# Reading a nanobody interface, substitution by substitution

A tryptophan, the largest of the amino acids, sits on a helix at the binding site of the target, a bacterial GIY-YIG domain-containing protein. The site spans helices and strands, mixing aromatic rings with charged side chains. The binder is a nanobody with three binding loops, CDR1, CDR2 and CDR3.

Target sequence: MYFIYILQSLKDQRTYVGYTDNVERRLIQHNSGYVRSTKHRIPFKLVFTEEFEIPAEAKRRELYWKSGAGRRQLKEYFDK

Starting nanobody: EVQLVESGGGVVQPGGSLRLSCAASGFRVRFSNLYWYRQAAGIERELIARIYVDDDFYYVDSVKGRFTISRDNSENTMYLQMNSLRAEDTGLYYCAKETFSVDGGQHNIWGQGTLVTVSS

A model of the two together, with the target as the first chain:
Amino acid sequence: MYFIYILQSLKDQRTYVGYTDNVERRLIQHNSGYVRSTKHRIPFKLVFTEEFEIPAEAKRRELYWKSGAGRRQLKEYFDK
Amino acid sequence: EVQLVESGGGVVQPGGSLRLSCAASGFRVRFSNLYWYRQAAGIERELIARIYVDDDFYYVDSVKGRFTISRDNSENTMYLQMNSLRAEDTGLYYCAKETFSVDGGQHNIWGQGTLVTVSS
Repeated sequence: MYFIYILQSLKDQRTYVGYTDNVERRLIQHNSGYVRSTKHRIPFKLVFTEEFEIPAEAKRRELYWKSGAGRRQLKEYFDK
Repeated sequence: EVQLVESGGGVVQPGGSLRLSCAASGFRVRFSNLYWYRQAAGIERELIARIYVDDDFYYVDSVKGRFTISRDNSENTMYLQMNSLRAEDTGLYYCAKETFSVDGGQHNIWGQGTLVTVSS
């Protein structure tokens, strides 16, 4: 199983979109400061995931959530 | 295929208790935002409880202190413990899973529902 995951920084309230085969391990890596791109924004909470059997599908979905359209949908999700 | 199956509904007297179950297949409850809704006759479904993927939770005011949402990740099942039941709690109870369409729109996947009747 492959996942996209959405985190929210408790420090800046902004999102992070990622891709992994192990959500628990990846969240620990983020919150332990091991991920260069997010180490200054910890701690994070997990907001939602989507599961995929095929890694290419998860990667395309990650690109969607990082896109302008995906950002608008995330804003609507949080503003609701 | 993602499916949710509710069970545990029945007939109970006011002040009584019931425990509802929502058995999930095709996804892991551990990584999902999950909900309980209820529907009384002639009324739209109303949200009553949420459990979030980070294990935070939410209850509407009318059930706070009486209902408890939980999940068992090893059984892949969500629960609703309902205590101090009242006639107004009568209705069809649904569990729901958050999901997203291709365009990122949020939707729910629903179970079939389990009936709860509170009557003297």

None of these nanobodies has been made or assayed, so every structure and outcome is computed rather than measured. Each round alters the baseline, the best design up to that point. Numbering runs sequentially along each chain and follows no antibody scheme.

## Round 1

Problem: The binder's V53, in CDR2, rests against target strand residues L46 and V47. Claim: V53→I gives a better predicted binder than the baseline. Agree or disagree?

Solution: Disagree; it is predicted to bind far worse. No reliable bound arrangement emerges. Isoleucine is only one carbon larger, which suggests a snug fit for valine.

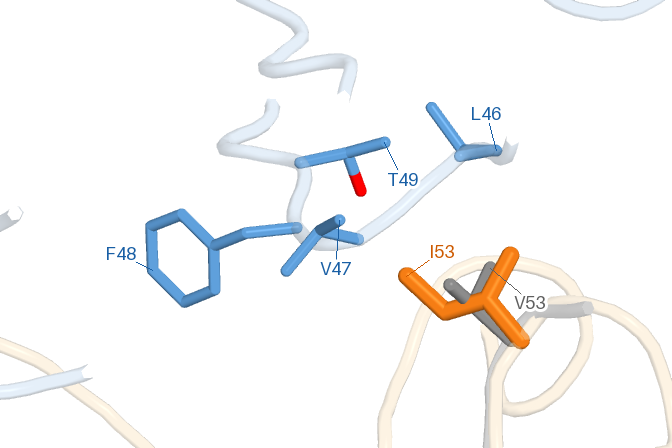
V53→I beside target L46, V47, F48 and T49, with the old side chain gray, the new one orange and target residues blue. Throughout, dashed lines are the polar contacts of just the one model drawn; a bond that most other predictions lack is treated as absent in the text.

## Round 2

Problem: In CDR1, F31 lies against target F3, V23 and E24, and its backbone hydrogen-bonds to T49. Should I expect F31→L to boost binding?

Solution: No, expect a steep decline. Leucine keeps the other contacts but loses E24, and binder R28 loses its backbone bond to target E51. The smaller side chain may seat the loop less well in this particular design.

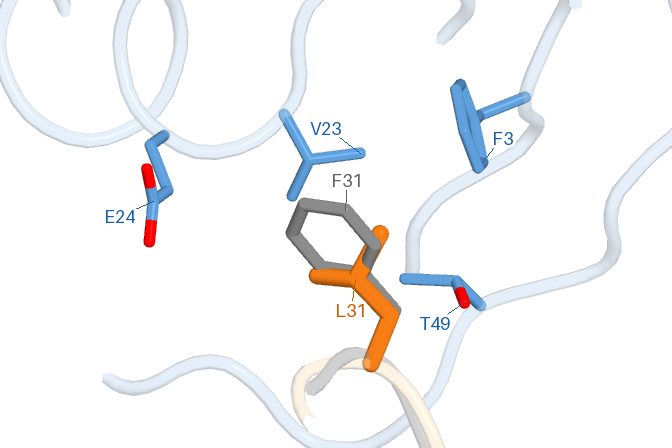
F31→L with target F3, V23, E24 and T49.

## Round 3

Problem: V102, in CDR3, makes a backbone hydrogen bond to R61 on a target helix. Is the V102→P variant predicted to bind worse?

Solution: No, it is predicted to bind better, and P102 joins the baseline. The bond to R61 remains. Proline's ring restricts the backbone, so it may hold the loop in a shape suited to binding.

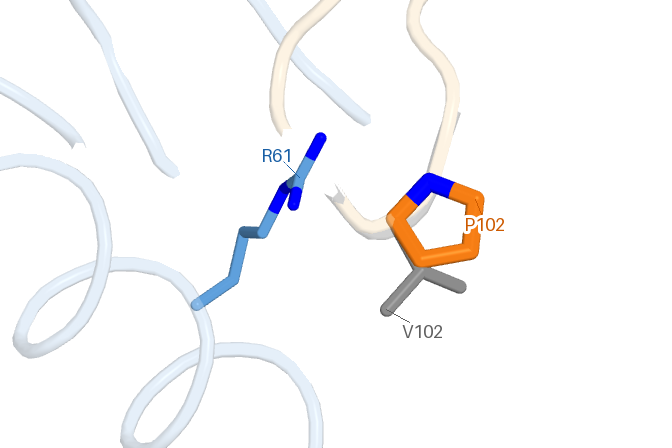
V102→P with target R61.

## Round 4

Problem: The ring of CDR3's F100 nestles among target F48, E50, W65 and Y77. Does F100→M reduce the modelled affinity?

Solution: Yes, modelled affinity falls sharply. The nanobody cannot be placed with confidence. Methionine is hydrophobic too, but its flexible chain probably cannot replace a flat ring among three aromatic neighbours.

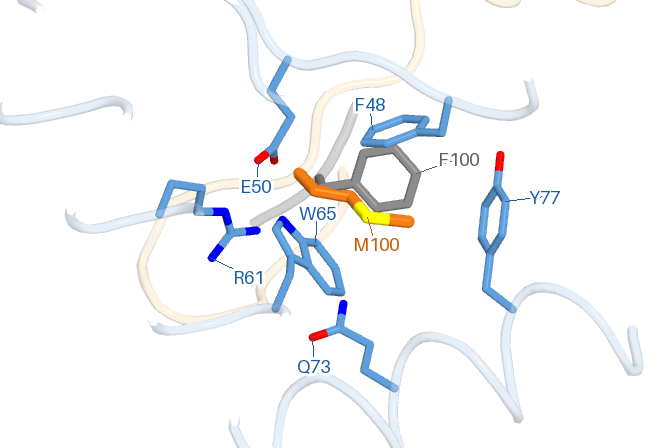
F100→M amid target F48, E50, R61, W65, Q73 and Y77.

## Round 5

Problem: R28, in CDR1, hydrogen-bonds to target E51 through its backbone. In which direction does R28→T push predicted binding?

Solution: Upward, and T28 is carried forward. Threonine keeps the backbone bond and adds a side-chain hydrogen bond to E51. A short hydroxyl group seems better placed for this glutamate than arginine's distant positive charge.

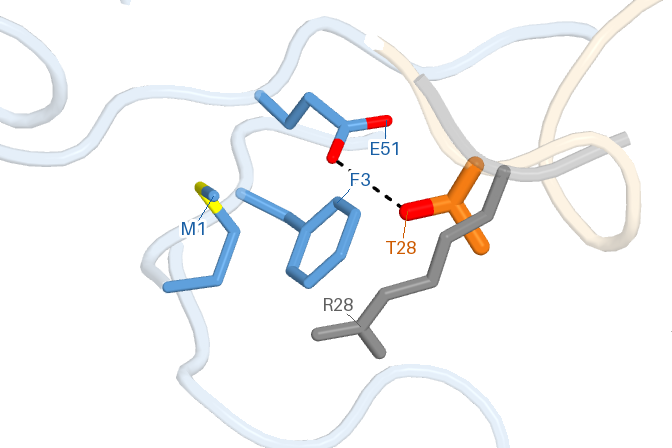
R28→T with target M1, F3 and E51.

## Round 6

Problem: F57, in CDR2, has no lasting contact with the target. Claim: F57→I improves on the baseline's computed binding. Agree or disagree?

Solution: Disagree; computed binding is about equal, and F57 stays. Isoleucine makes no lasting contact either, which probably explains the indifference.

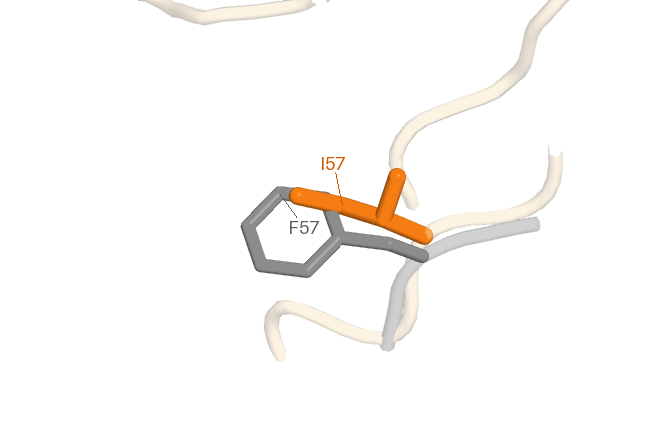
F57→I, with no target residue near enough to draw.

## Round 7

Problem: The backbone of D103, in CDR3, hydrogen-bonds to target Y64. Should I expect D103→Y to strengthen binding?

Solution: No, expect a large drop. The model finds no dependable complex. Although the original bond uses the backbone, a bulky ring in place of a small acid may disturb the loop shape that presents it.

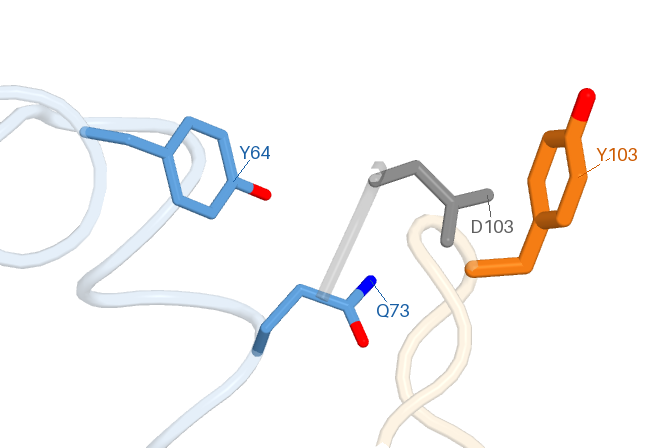
D103→Y overlaid on the baseline's pose, with target Y64 and Q73.

## Round 8

Problem: F100→W enlarges the CDR3 ring that sits against target F48, E50, W65 and Y77. Is this variant expected to bind worse?

Solution: Yes, the prediction is worse. Tryptophan touches the same four residues, so the contacts alone do not explain it. Given methionine's larger loss, the pocket appears to favor an aromatic ring of phenylalanine's size.

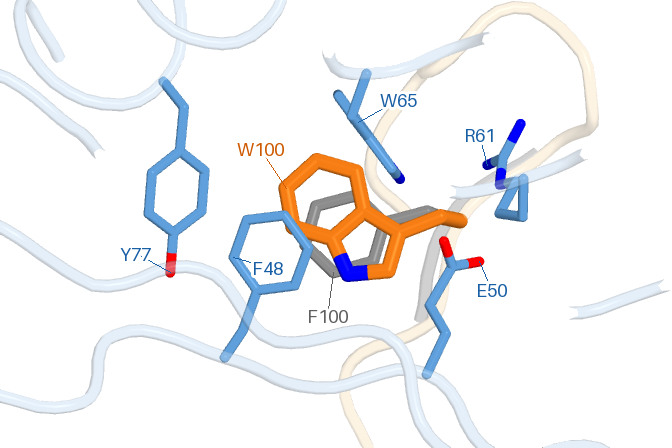
F100→W amid target F48, E50, R61, W65 and Y77.

## Round 9

Problem: Binder T28 bonds to target E51 through both backbone and side chain, while the backbone of CDR3's S101 bonds to target R61. Do T28→K and S101→E together reduce predicted affinity?

Solution: Yes, predicted affinity drops greatly. Both backbone bonds survive, but threonine's side-chain bond is gone, and neither new charge forms a salt bridge. The missing hydroxyl may contribute, though the two substitutions cannot be judged separately.

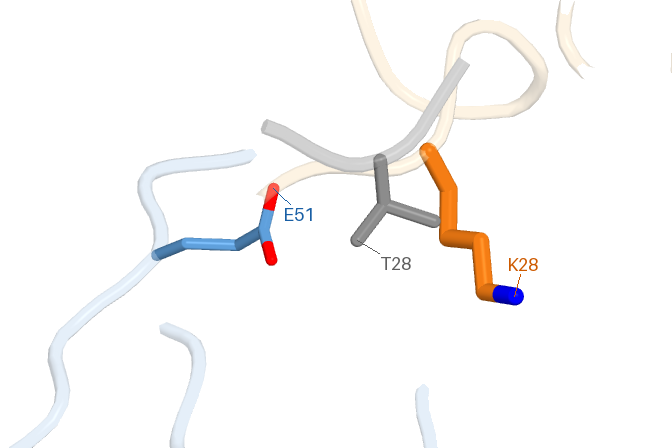
T28→K with target E51.

## Round 10

Problem: R30, in CDR1, forms a salt bridge with E24 on a target helix. Which way does R30→T move modelled binding?

Solution: Far downward. No trustworthy placement remains. Threonine is short and neutral, so it presumably lacks both the reach and the charge to pair with E24.

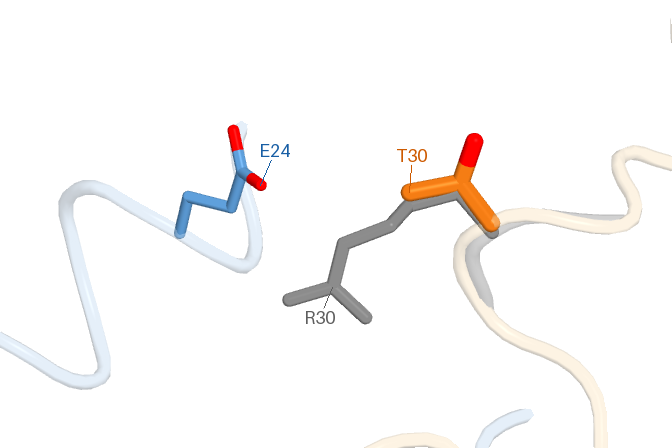
R30→T overlaid on the baseline's pose, with target E24.

## Round 11

Problem: In CDR3, F100 fills the target's aromatic pocket and G105 grazes target Q73. Claim: F100→W with G105→Q makes a better predicted binder. Agree or disagree?

Solution: Disagree; it is predicted to bind far worse. W100 keeps the pocket contacts and Q105 still grazes Q73, but binder Q106 comes away from target Y77. The loss exceeds that of F100→W alone, suggesting that a side chain at 105 adds strain in this pairing.

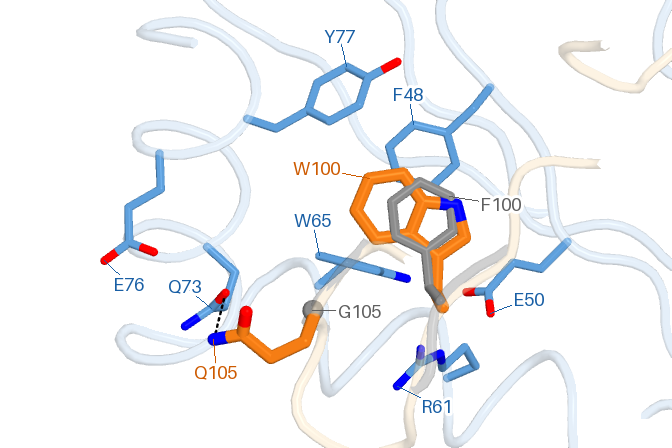
F100→W and G105→Q with target F48, E50, R61, W65, Q73, E76 and Y77.

## Round 12

Problem: E98, in CDR3, both leans on target Y77 and hydrogen-bonds to it. Should I expect a boost from E98→T?

Solution: No, expect much weaker binding. The complex becomes uncertain. Threonine can form hydrogen bonds, but is probably too short to reach the tyrosine as glutamate does.

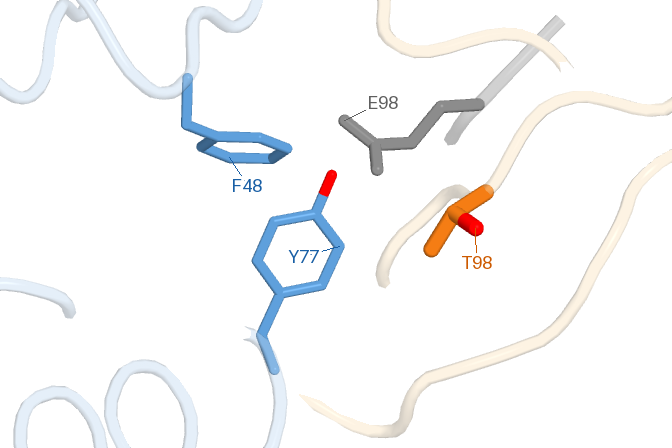
E98→T with target F48 and Y77.

## Round 13

Problem: CDR2's D54 brushes target K45 and L46, while CDR3's T99 has no consistent target contact. Is a variant with D54→N and T99→Q predicted to bind worse?

Solution: Yes, it is predicted to be worse. Contacts at both positions are unchanged, but binder D103 loses its backbone bond to target Y64 as G104 gains one to target Q73. A shifted CDR3 or the loss of negative charge near K45 could be responsible.

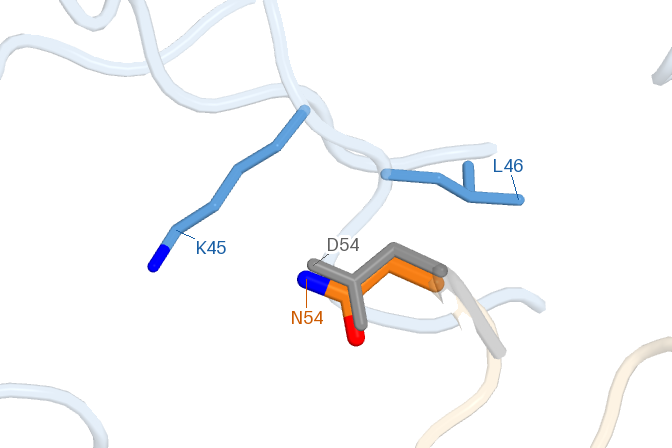
D54→N with target K45 and L46.

## Round 14

Problem: CDR1's N33 hydrogen-bonds to the backbone of target V47, and CDR3's G105 skims target Q73. Does combining N33→Y with G105→Q lower computed affinity?

Solution: Yes, computed affinity falls a long way. No convincing bound structure results. Asparagine's small amide suits a strand's backbone, where tyrosine may crowd, but G105→Q could share the blame.

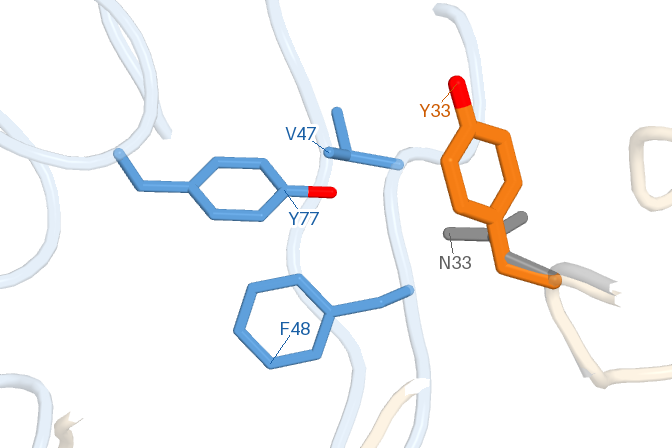
N33→Y with target V47, F48 and Y77.

## Round 15

Problem: G104, in CDR3, makes glancing contact with target R61, Y64, W65 and Q73. In which direction does G104→P push predicted binding?

Solution: Steeply downward. Proline makes no stable contact, and the backbone bonds from binder S101 and P102 to R61, and from D103 to Y64, all disappear. Glycine likely permits a turn or a close approach that proline cannot manage.

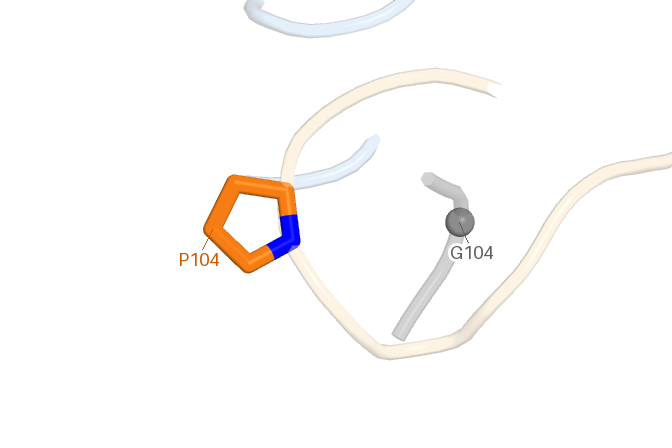
G104→P with the baseline overlaid on the variant's pose and no target residue near enough to draw.

## Round 16

Problem: E98→S shortens the CDR3 side chain that touches and hydrogen-bonds to target Y77. Claim: this variant outdoes the baseline in modelled binding. Agree or disagree?

Solution: Disagree; modelled binding is far weaker. Serine touches Y77 without the hydrogen bond. Binder F100 trades target E50 for Q73, G104 gains a backbone bond to Q73, and P102 and D103 lose theirs to target R61 and Y64. As threonine also suggests, glutamate's reach may help position the whole loop.

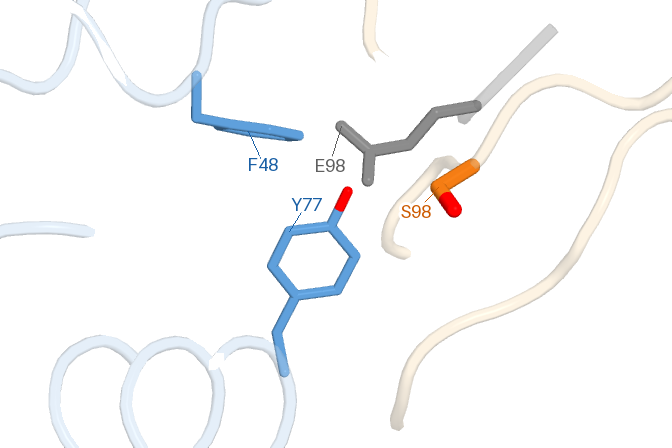
E98→S with target F48 and Y77.

## Round 17

Problem: CDR1's F31 covers target F3, V23 and E24, with a backbone bond to T49. Should I expect F31→N to improve binding?

Solution: No, expect a severe decline. The nanobody has no well-defined position on the target. A polar amide is probably a poor partner for hydrophobic F3 and V23.

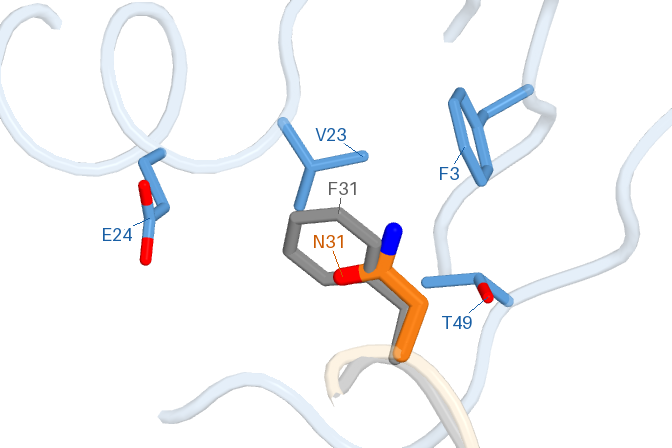
F31→N overlaid on the baseline's pose, with target F3, V23, E24 and T49.

## Round 18

Problem: Binder F31 contacts target F3, V23, E24 and T49, whereas CDR2's Y52 has no persistent target contact. Is a variant with F31→L and Y52→L expected to bind worse?

Solution: No, it is expected to bind better, and both substitutions enter the baseline. L31 rests on F3 and V23 and keeps the backbone bond to T49, while L52 has no persistent contact. Unlike in round 2, binder position 28 stays bonded to target E51. Y52→L, T28 or P102 might make leucine acceptable, but the contacts do not explain the gain.

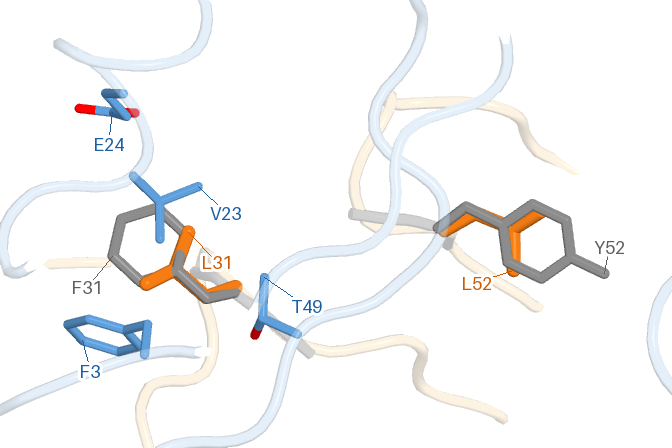
F31→L and Y52→L with target F3, V23, E24 and T49.

## Round 19

Problem: In CDR3, D103 bonds through its backbone to target Y64, and G104 lightly touches target R61, Y64, W65 and Q73. Do D103→N and G104→V reduce predicted affinity?

Solution: Yes, predicted affinity is much lower. No credible complex is found. Branched valine may obstruct the loop where glycine fits, in keeping with round 15, but the lost charge at 103 could also matter.

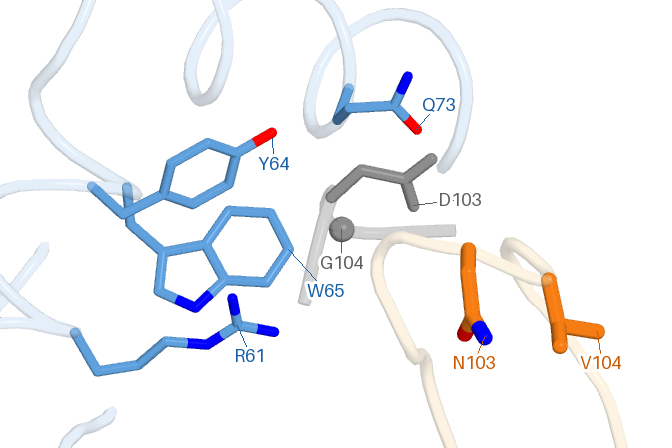
D103→N and G104→V overlaid on the baseline's pose, with target R61, Y64, W65 and Q73.

## What does this target want from a binder?

The best design overall comes from round 18 and carries R28→T, F31→L, Y52→L and V102→P. It is predicted to bind far better than the start, with a confidently modelled interface.

Final nanobody: EVQLVESGGGVVQPGGSLRLSCAASGFTVRLSNLYWYRQAAGIERELIARILVDDDFYYVDSVKGRFTISRDNSENTMYLQMNSLRAEDTGLYYCAKETFSPDGGQHNIWGQGTLVTVSS

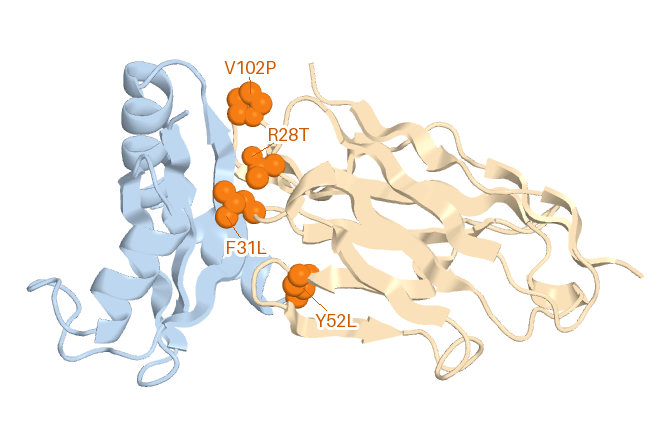
The final complex, with the target pale blue, the binder pale orange and side chains that differ from the start as orange spheres.

In CDR1, the predictions favor threonine at 28 to hydrogen-bond with target E51, arginine at 30 to pair with E24, and asparagine at 33 to meet the backbone of V47. Position 31 calls for a hydrophobic side chain against target F3 and V23, with leucine favored only in the design that also has T28, L52 and P102. In CDR2, compact valine at 53 suits target L46 and V47.

In CDR3, they favor glutamate at 98 to reach target Y77, which binder Q106 also touches, and phenylalanine at 100 among target F48, E50, W65 and Y77. Binder S101, P102 and D103 offer their backbone to target R61 and Y64, with glycines preferred at 104 and 105.

The predictions argue against extra bulk at binder positions 53, 100 and 103, methionine at 100, short side chains at 30 and 98, a polar amide at 31, and proline at 104. Stiffening the loop appears to help only where the backbone already suits it, as at 102.